The target was D-alanine--poly(phosphoribitol) ligase subunit 2 from Actinomycetes, with this sequence: MSAAAVHDRVREFVLDSLLLGDADRMPADDDSLLESGVIDSTGILELIEFLEEAFGVHVADDETVPGNLDGINRVVAYVARKQS

Its binding site was largely helical, with hydrophobic side chains set among many acidic ones. The starting binder was an antibody Fv: VH: DVQLQESGPSLVKPSQTLSLTCSVTGDFGALGDWSWIRKFPGNRLEYMGYVNDIGRTNYNPSLKSRISITRDTSKNQYYLDLNSVTTEDTATYYCANIIILYWGQGTLVTVSA VL: DIVLTQSPATLSVTPGNSVSLSCRASQSISTKLHWYQQKSHESPRLLIKFAKRLQSGIPSRFSGSGSGTDFTLSINSVETEDFGMYFCQQYKSLPLTFGGGTKLEIK

Folding the sequences together gives this model.
Amino acid sequence: MSAAAVHDRVREFVLDSLLLGDADRMPADDDSLLESGVIDSTGILELIEFLEEAFGVHVADDETVPGNLDGINRVVAYVARKQS
Amino acid sequence: DVQLQESGPSLVKPSQTLSLTCSVTGDFGALGDWSWIRKFPGNRLEYMGYVNDIGRTNYNPSLKSRISITRDTSKNQYYLDLNSVTTEDTATYYCANIIILYWGQGTLVTVSA
Amino acid sequence: DIVLTQSPATLSVTPGNSVSLSCRASQSISTKLHWYQQKSHESPRLLIKFAKRLQSGIPSRFSGSGSGTDFTLSINSVETEDFGMYFCQQYKSLPLTFGGGTKLEIK
């Protein structure tokens, strides 16, 4: 799957599942999801579930780190590494 | 592997503050909702609250303003303070990371005069 | 708070037989449910996450199913090490809540 297609699906997940359609709260792609208040503990688990279902990747416990998951661009880059 | 270990007193008198420490080893920088959960006599489990990696907290409303959870990232430790305890606070206390779903071994705390 | 009701409270079974444990949520929680086992004097052990995903290292005789409000933990051909307490836990909303547990014991 292309990086642009992954990016679109991740942004859609953030908008629909984490923000429940509130586009005014949409973070910039480099923003921290934690610091912006977009994601909390329940949202991190939803993100992991989404990544595994949508992209067929396995998110290992030692990969559950801010560098991989705490930002739209970080998530997209992480998926790209897992799919290569 | 991440390991969590509770430490603190096993006996606390009513009206005192219960203070516990969770020591985390093997942490690979994991995303953390570093939580306290307790198990009462009779096997009822209660989520108490968490502190996350950016210092935000969430507390169970059942504990109102009695609870404080804090973290010292330089020591890989986080802490529970539960004020004004009564015998109803007698329980086994667990620390847990509720993102990667790892639990400590638990420590029994008895509140008795 | 989302209430999780587990049934039965106690389930007696002969080793080798299969069982199903029920967890019902007071409102829809989609698939946002975990299952734990807890034996005497031990910490909870994660069995199933996201309602149906078997945790690494857990025997394949354990499985989870359901979504919405009705969830089932199944144990195919119960073994003697399986006796103990079983809890469901939801993460749909805070505060996180647990079921009251099912005690699985030898018949």

Residues are numbered sequentially along the target, VH and VL. All structures, and the effects of all sequence changes, were inferred from computer predictions rather than measured. Each round made one swap in the best design so far and was judged against it.

Round 1 tried VH I54Y in CDR-H2, where isoleucine rested against target Leu34 and Glu35. Predicted binding was essentially unchanged, and the swap was not kept. Tyrosine held both contacts and hydrogen-bonded to target Asp70, but lost packing elsewhere, including VH Tyr50 against target Ser41, may have offset the gain.

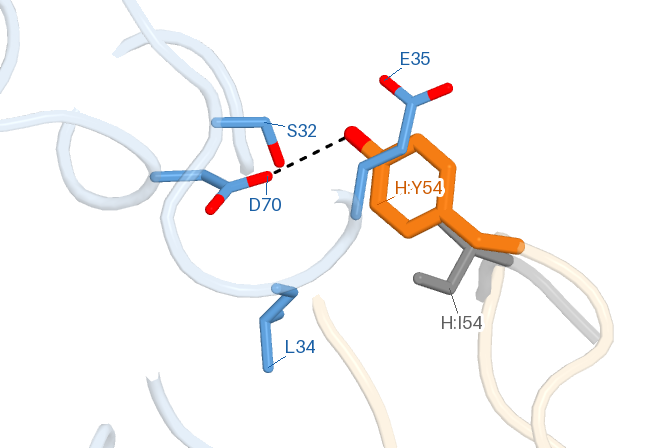
VH I54Y beside target Ser32, Leu34, Glu35 and Asp70, with the old side chain gray, the new one orange and target residues blue. In every panel, a dashed line is a polar contact in that particular model; the text goes by what most predictions agree on, which may be fewer bonds.

Round 2 made VL K32D, reversing the charge of a CDR-L1 lysine that lay against target Glu46. This was predicted to impair binding severely. Aspartate still touched Glu46, but its negative charge sat near both that residue and target Glu49, making repulsion the likely cause.

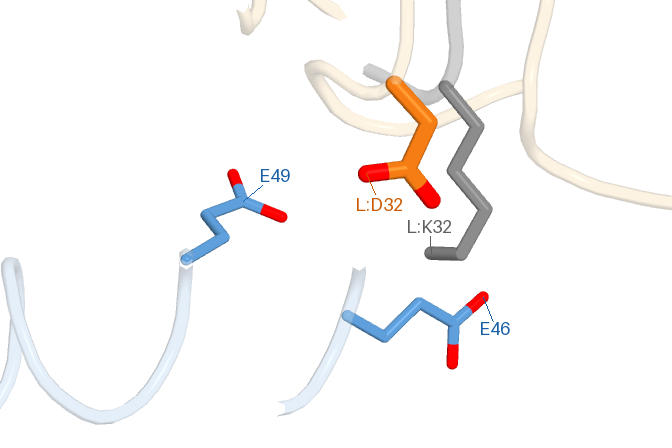
VL K32D with target Glu46 and Glu49.

In round 3, VH I100K replaced a CDR-H3 isoleucine that contacted target Asp61 and Thr64. The variant scored below the starting design. Lysine formed hydrogen bonds to both residues, which apparently did not repay the lost nonpolar packing.

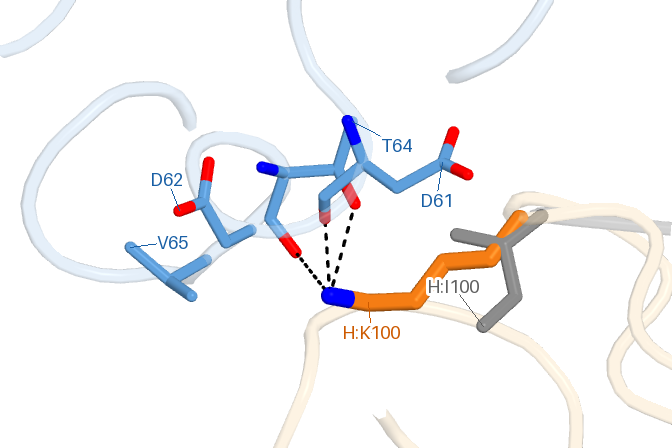
VH I100K with target Asp61, Asp62, Thr64 and Val65.

Round 4 tested VH G29W in CDR-H1, where glycine only grazed target Val65 and Pro66. No real change in affinity was predicted, and glycine stayed. For all its bulk, tryptophan made the same marginal contact.

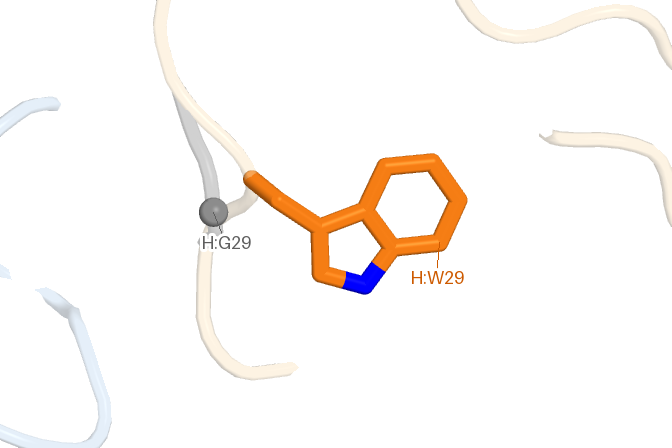
VH G29W, with no target residue near enough to draw.

Round 5 gave the same glycine an aliphatic side chain through VH G29L. It scored level with the starting design and was set aside. Leucine also just brushed target Val65 and Pro66, suggesting that side chains here lay mostly outside the interface.

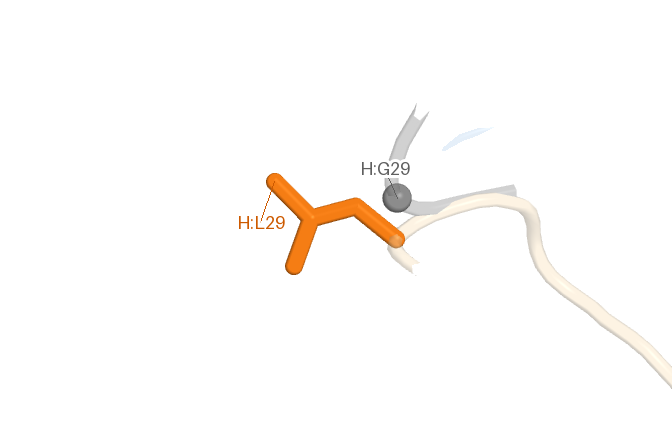
VH G29L, with no target residue within drawing range.

Round 6 made VH I99L in CDR-H3, where isoleucine sat against target Ser41 and Ile44. The swap was expected to reduce affinity. Leucine kept both contacts and reached target Leu45, while VL Arg53 lost its packing against target Glu52. These shifts offered no clear explanation, though isoleucine's branching may have fitted better.

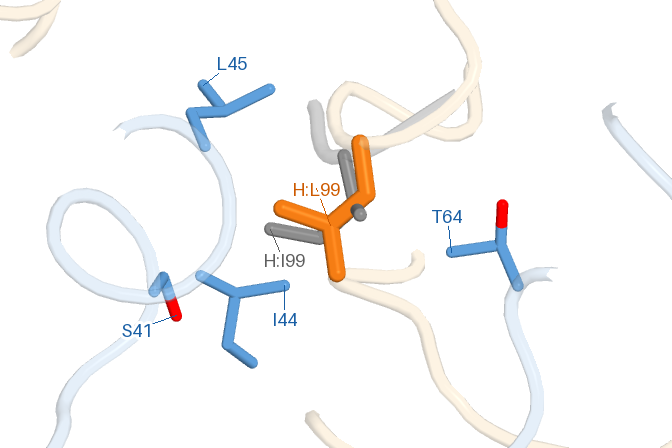
VH I99L with target Ser41, Ile44, Leu45 and Thr64.

In round 7, VL Y91F removed the hydroxyl from a CDR-L3 ring that leaned on target Leu45. This was predicted to improve binding, and the variant became the best design so far. Phenylalanine made the same contact, so the reason was not evident. Perhaps the hydroxyl had been costly to bury beside a hydrophobic residue.

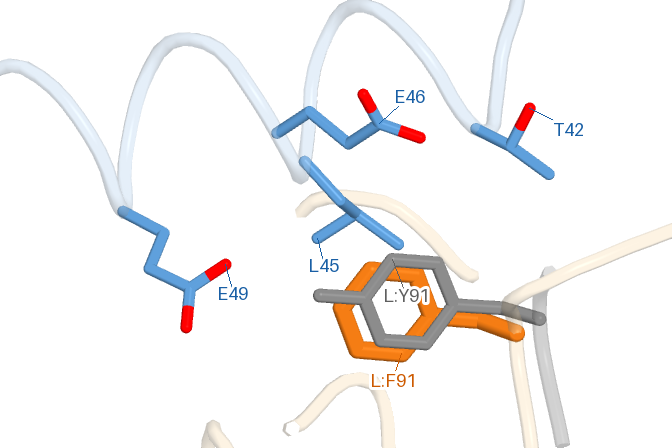
VL Y91F with target Thr42, Leu45, Glu46 and Glu49.

Round 8 introduced VL F50D in CDR-L2, where phenylalanine now spanned target Leu45, Ile48 and Glu49. It scored far below the best design so far. Aspartate lost all that packing and brought a like charge close to Glu49, probably a double penalty.

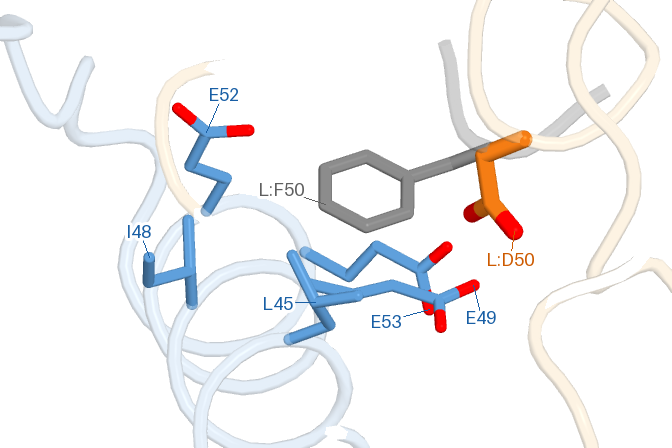
VL F50D with target Leu45, Ile48, Glu49, Glu52 and Glu53.

Round 9 tried VL K49Y at a framework lysine in glancing contact with target Glu52 and Val59. Affinity was expected to fall. Tyrosine only skimmed target Glu52 and His58, so the contacts explained little, but the positive charge may have been useful near this acidic surface.

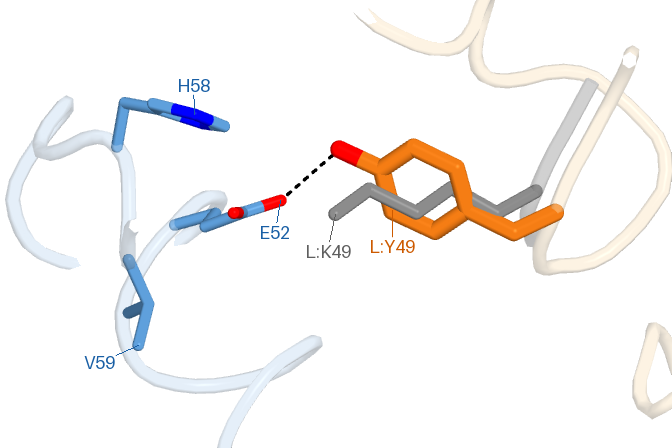
VL K49Y with target Glu52, His58 and Val59.

Round 10 applied VH I54N to the isoleucine resting on target Leu34 and Glu35. The swap was predicted to impair binding. Asparagine hardly reached either residue, and VH Ile100 lost contact with target Asp61. A small polar side chain seemed unable to cover this patch.

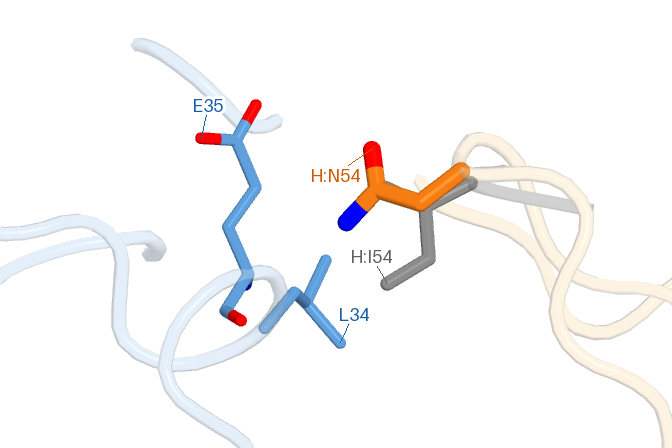
VH I54N with target Leu34 and Glu35.

In round 11, VL F50W enlarged the ring lying across target Leu45, Ile48 and Glu49. The result scored below the best design so far. Tryptophan traded Ile48 for target Glu46, the VL Lys32 salt bridge moved from Glu49 to Glu46, and VL Thr31 lost its hydrogen bond to Glu49. The extra bulk probably disturbed this polar network.

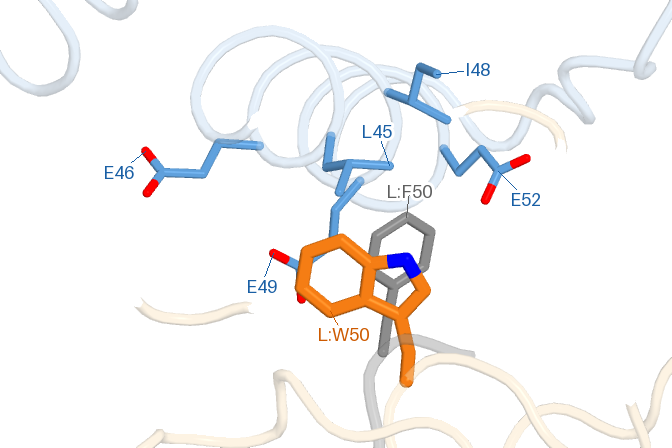
VL F50W with target Leu45, Glu46, Ile48, Glu49 and Glu52.

Round 12 made VH D27N, neutralizing a CDR-H1 aspartate with no consistent target contact. This was expected to reduce affinity. Asparagine had no lasting contact either, leaving the result unexplained, although an effect on loop shape was possible.

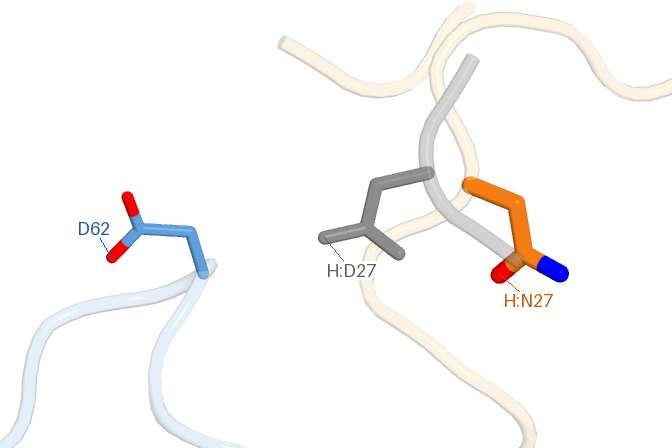
VH D27N with target Asp62.

Round 13 used VL F50L to put an aliphatic side chain in place of the ring on target Leu45, Ile48 and Glu49. Predicted binding dropped sharply. Leucine retained only the Glu49 contact, suggesting that hydrophobicity was not enough without the ring's reach.

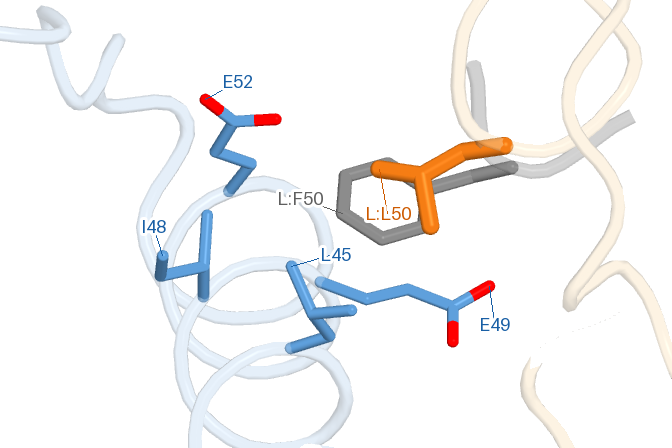
VL F50L with target Leu45, Ile48, Glu49 and Glu52.

In round 14, VL F91M replaced the recently adopted phenylalanine against target Leu45. It scored far below the best design so far. Methionine still touched Leu45, but VL Phe50 lost target Ile48, and VL Lys32 switched its salt bridge from target Glu49 to Glu46. A rigid ring here may have helped position its neighbors.

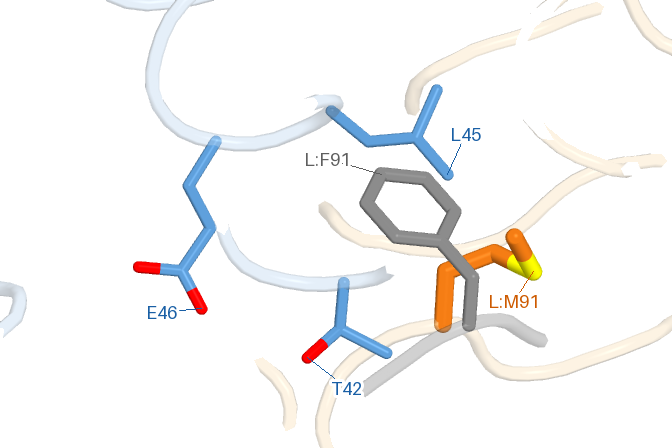
VL F91M with target Thr42, Leu45 and Glu46.

Round 15 tried VH I54Y with VL Phe91 now in place, again replacing the isoleucine on target Leu34 and Glu35. The swap was expected to enhance affinity and was carried forward. Tyrosine kept that packing and hydrogen-bonded to target Ser32 as well as Asp70. The Ser32 bond, absent in round 1, may have contributed, as may shifts elsewhere. The same swap could thus fare differently in a new background.

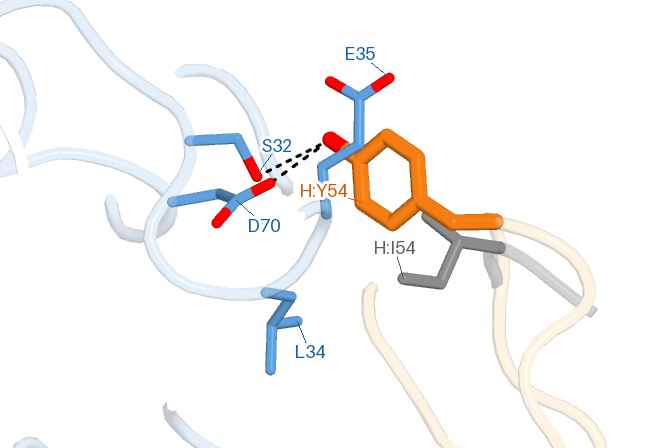
VH I54Y with target Ser32, Leu34, Glu35 and Asp70.

Round 16 made VH D33A in CDR-H1, where aspartate touched and hydrogen-bonded to target Ser41. This was predicted to improve binding and was kept. Alanine scarcely reached Ser41, but VH Tyr50 now packed against that serine and bonded to its backbone, while VH Asn52 also hydrogen-bonded to it. Trimming the aspartate probably made room for these partners and removed a charge ill suited to an acidic target.

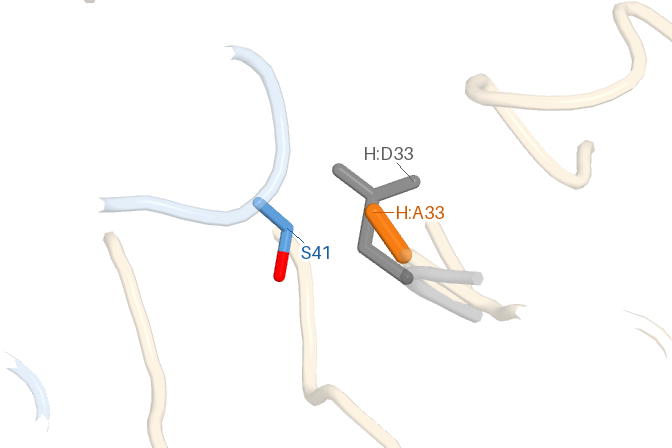
VH D33A with target Ser41.

Round 17 tested VL F50I at the phenylalanine covering target Leu45, Ile48 and Glu49. Affinity was expected to decline. Isoleucine held only Glu49, VL Arg53 lost its salt bridge to target Glu53, and VH Tyr102 no longer packed against target Asp61. Like leucine, isoleucine seemed too short to span the patch.

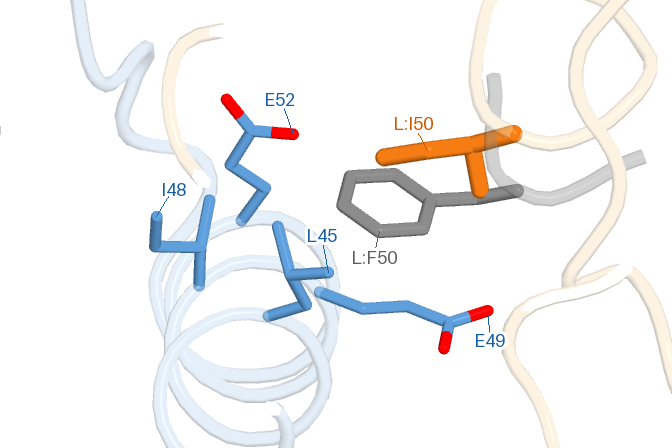
VL F50I with target Leu45, Ile48, Glu49 and Glu52.

In round 18, VH Y54G removed the side chain that lay on target Leu34 and Glu35 and bonded to Ser32 and Asp70. The variant scored far below the best design so far. Glycine merely grazed Glu35, and VH Tyr50, Asn52 and Arg56 each lost hydrogen bonding to the target. Added flexibility and the missing anchor may have loosened CDR-H2 as a whole.

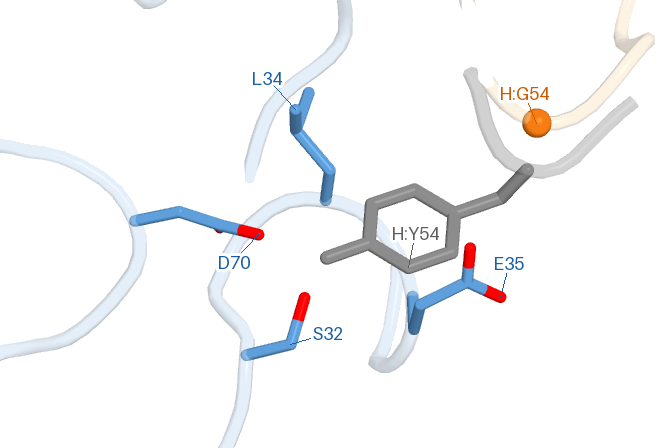
VH Y54G with target Ser32, Leu34, Glu35 and Asp70.

The overall best design combined VH D33A/I54Y with VL Y91F. It scored far above the start, and its interface was predicted with confidence. Its sequence was: VH: DVQLQESGPSLVKPSQTLSLTCSVTGDFGALGAWSWIRKFPGNRLEYMGYVNDYGRTNYNPSLKSRISITRDTSKNQYYLDLNSVTTEDTATYYCANIIILYWGQGTLVTVSA VL: DIVLTQSPATLSVTPGNSVSLSCRASQSISTKLHWYQQKSHESPRLLIKFAKRLQSGIPSRFSGSGSGTDFTLSINSVETEDFGMYFCQQFKSLPLTFGGGTKLEIK

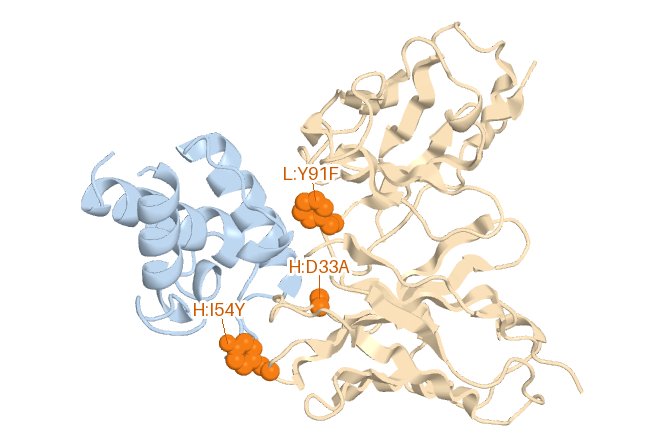
The final complex, with the target pale blue, the binder pale orange and the side chains changed by VH D33A/I54Y and VL Y91F as orange spheres.

The predictions favored well-fitted rings on this target's hydrophobic patches. Phenylalanine was the best residue tried at VL 50 and 91, over the helix bearing target Leu45 and Ile48. At VH 54, tyrosine combined packing with hydrogen bonds and came out ahead once VL Phe91 was present. Isoleucine was preferred at VH 99 and 100, and alanine at VH 33 left target Ser41 to the polar groups of VH Tyr50 and Asn52. VH Leu31, though never varied, lay against target Thr64, Val65, Pro66 and Leu69.

Around this core, the modelled interface met acid with base: VL Lys32 paired with target Glu49, and VL Lys52 and Arg53 engaged the acidic edge at target Glu52 and Glu53. Bulk at VH 29 brought nothing, whereas VH Asp27 and VL Lys49 were worth keeping despite little direct contact. Above all, the predictions argued against negative charge at VL 32 or 50, giving up the rings at VL 50 or 91, and shrinking the side chain at VH 54.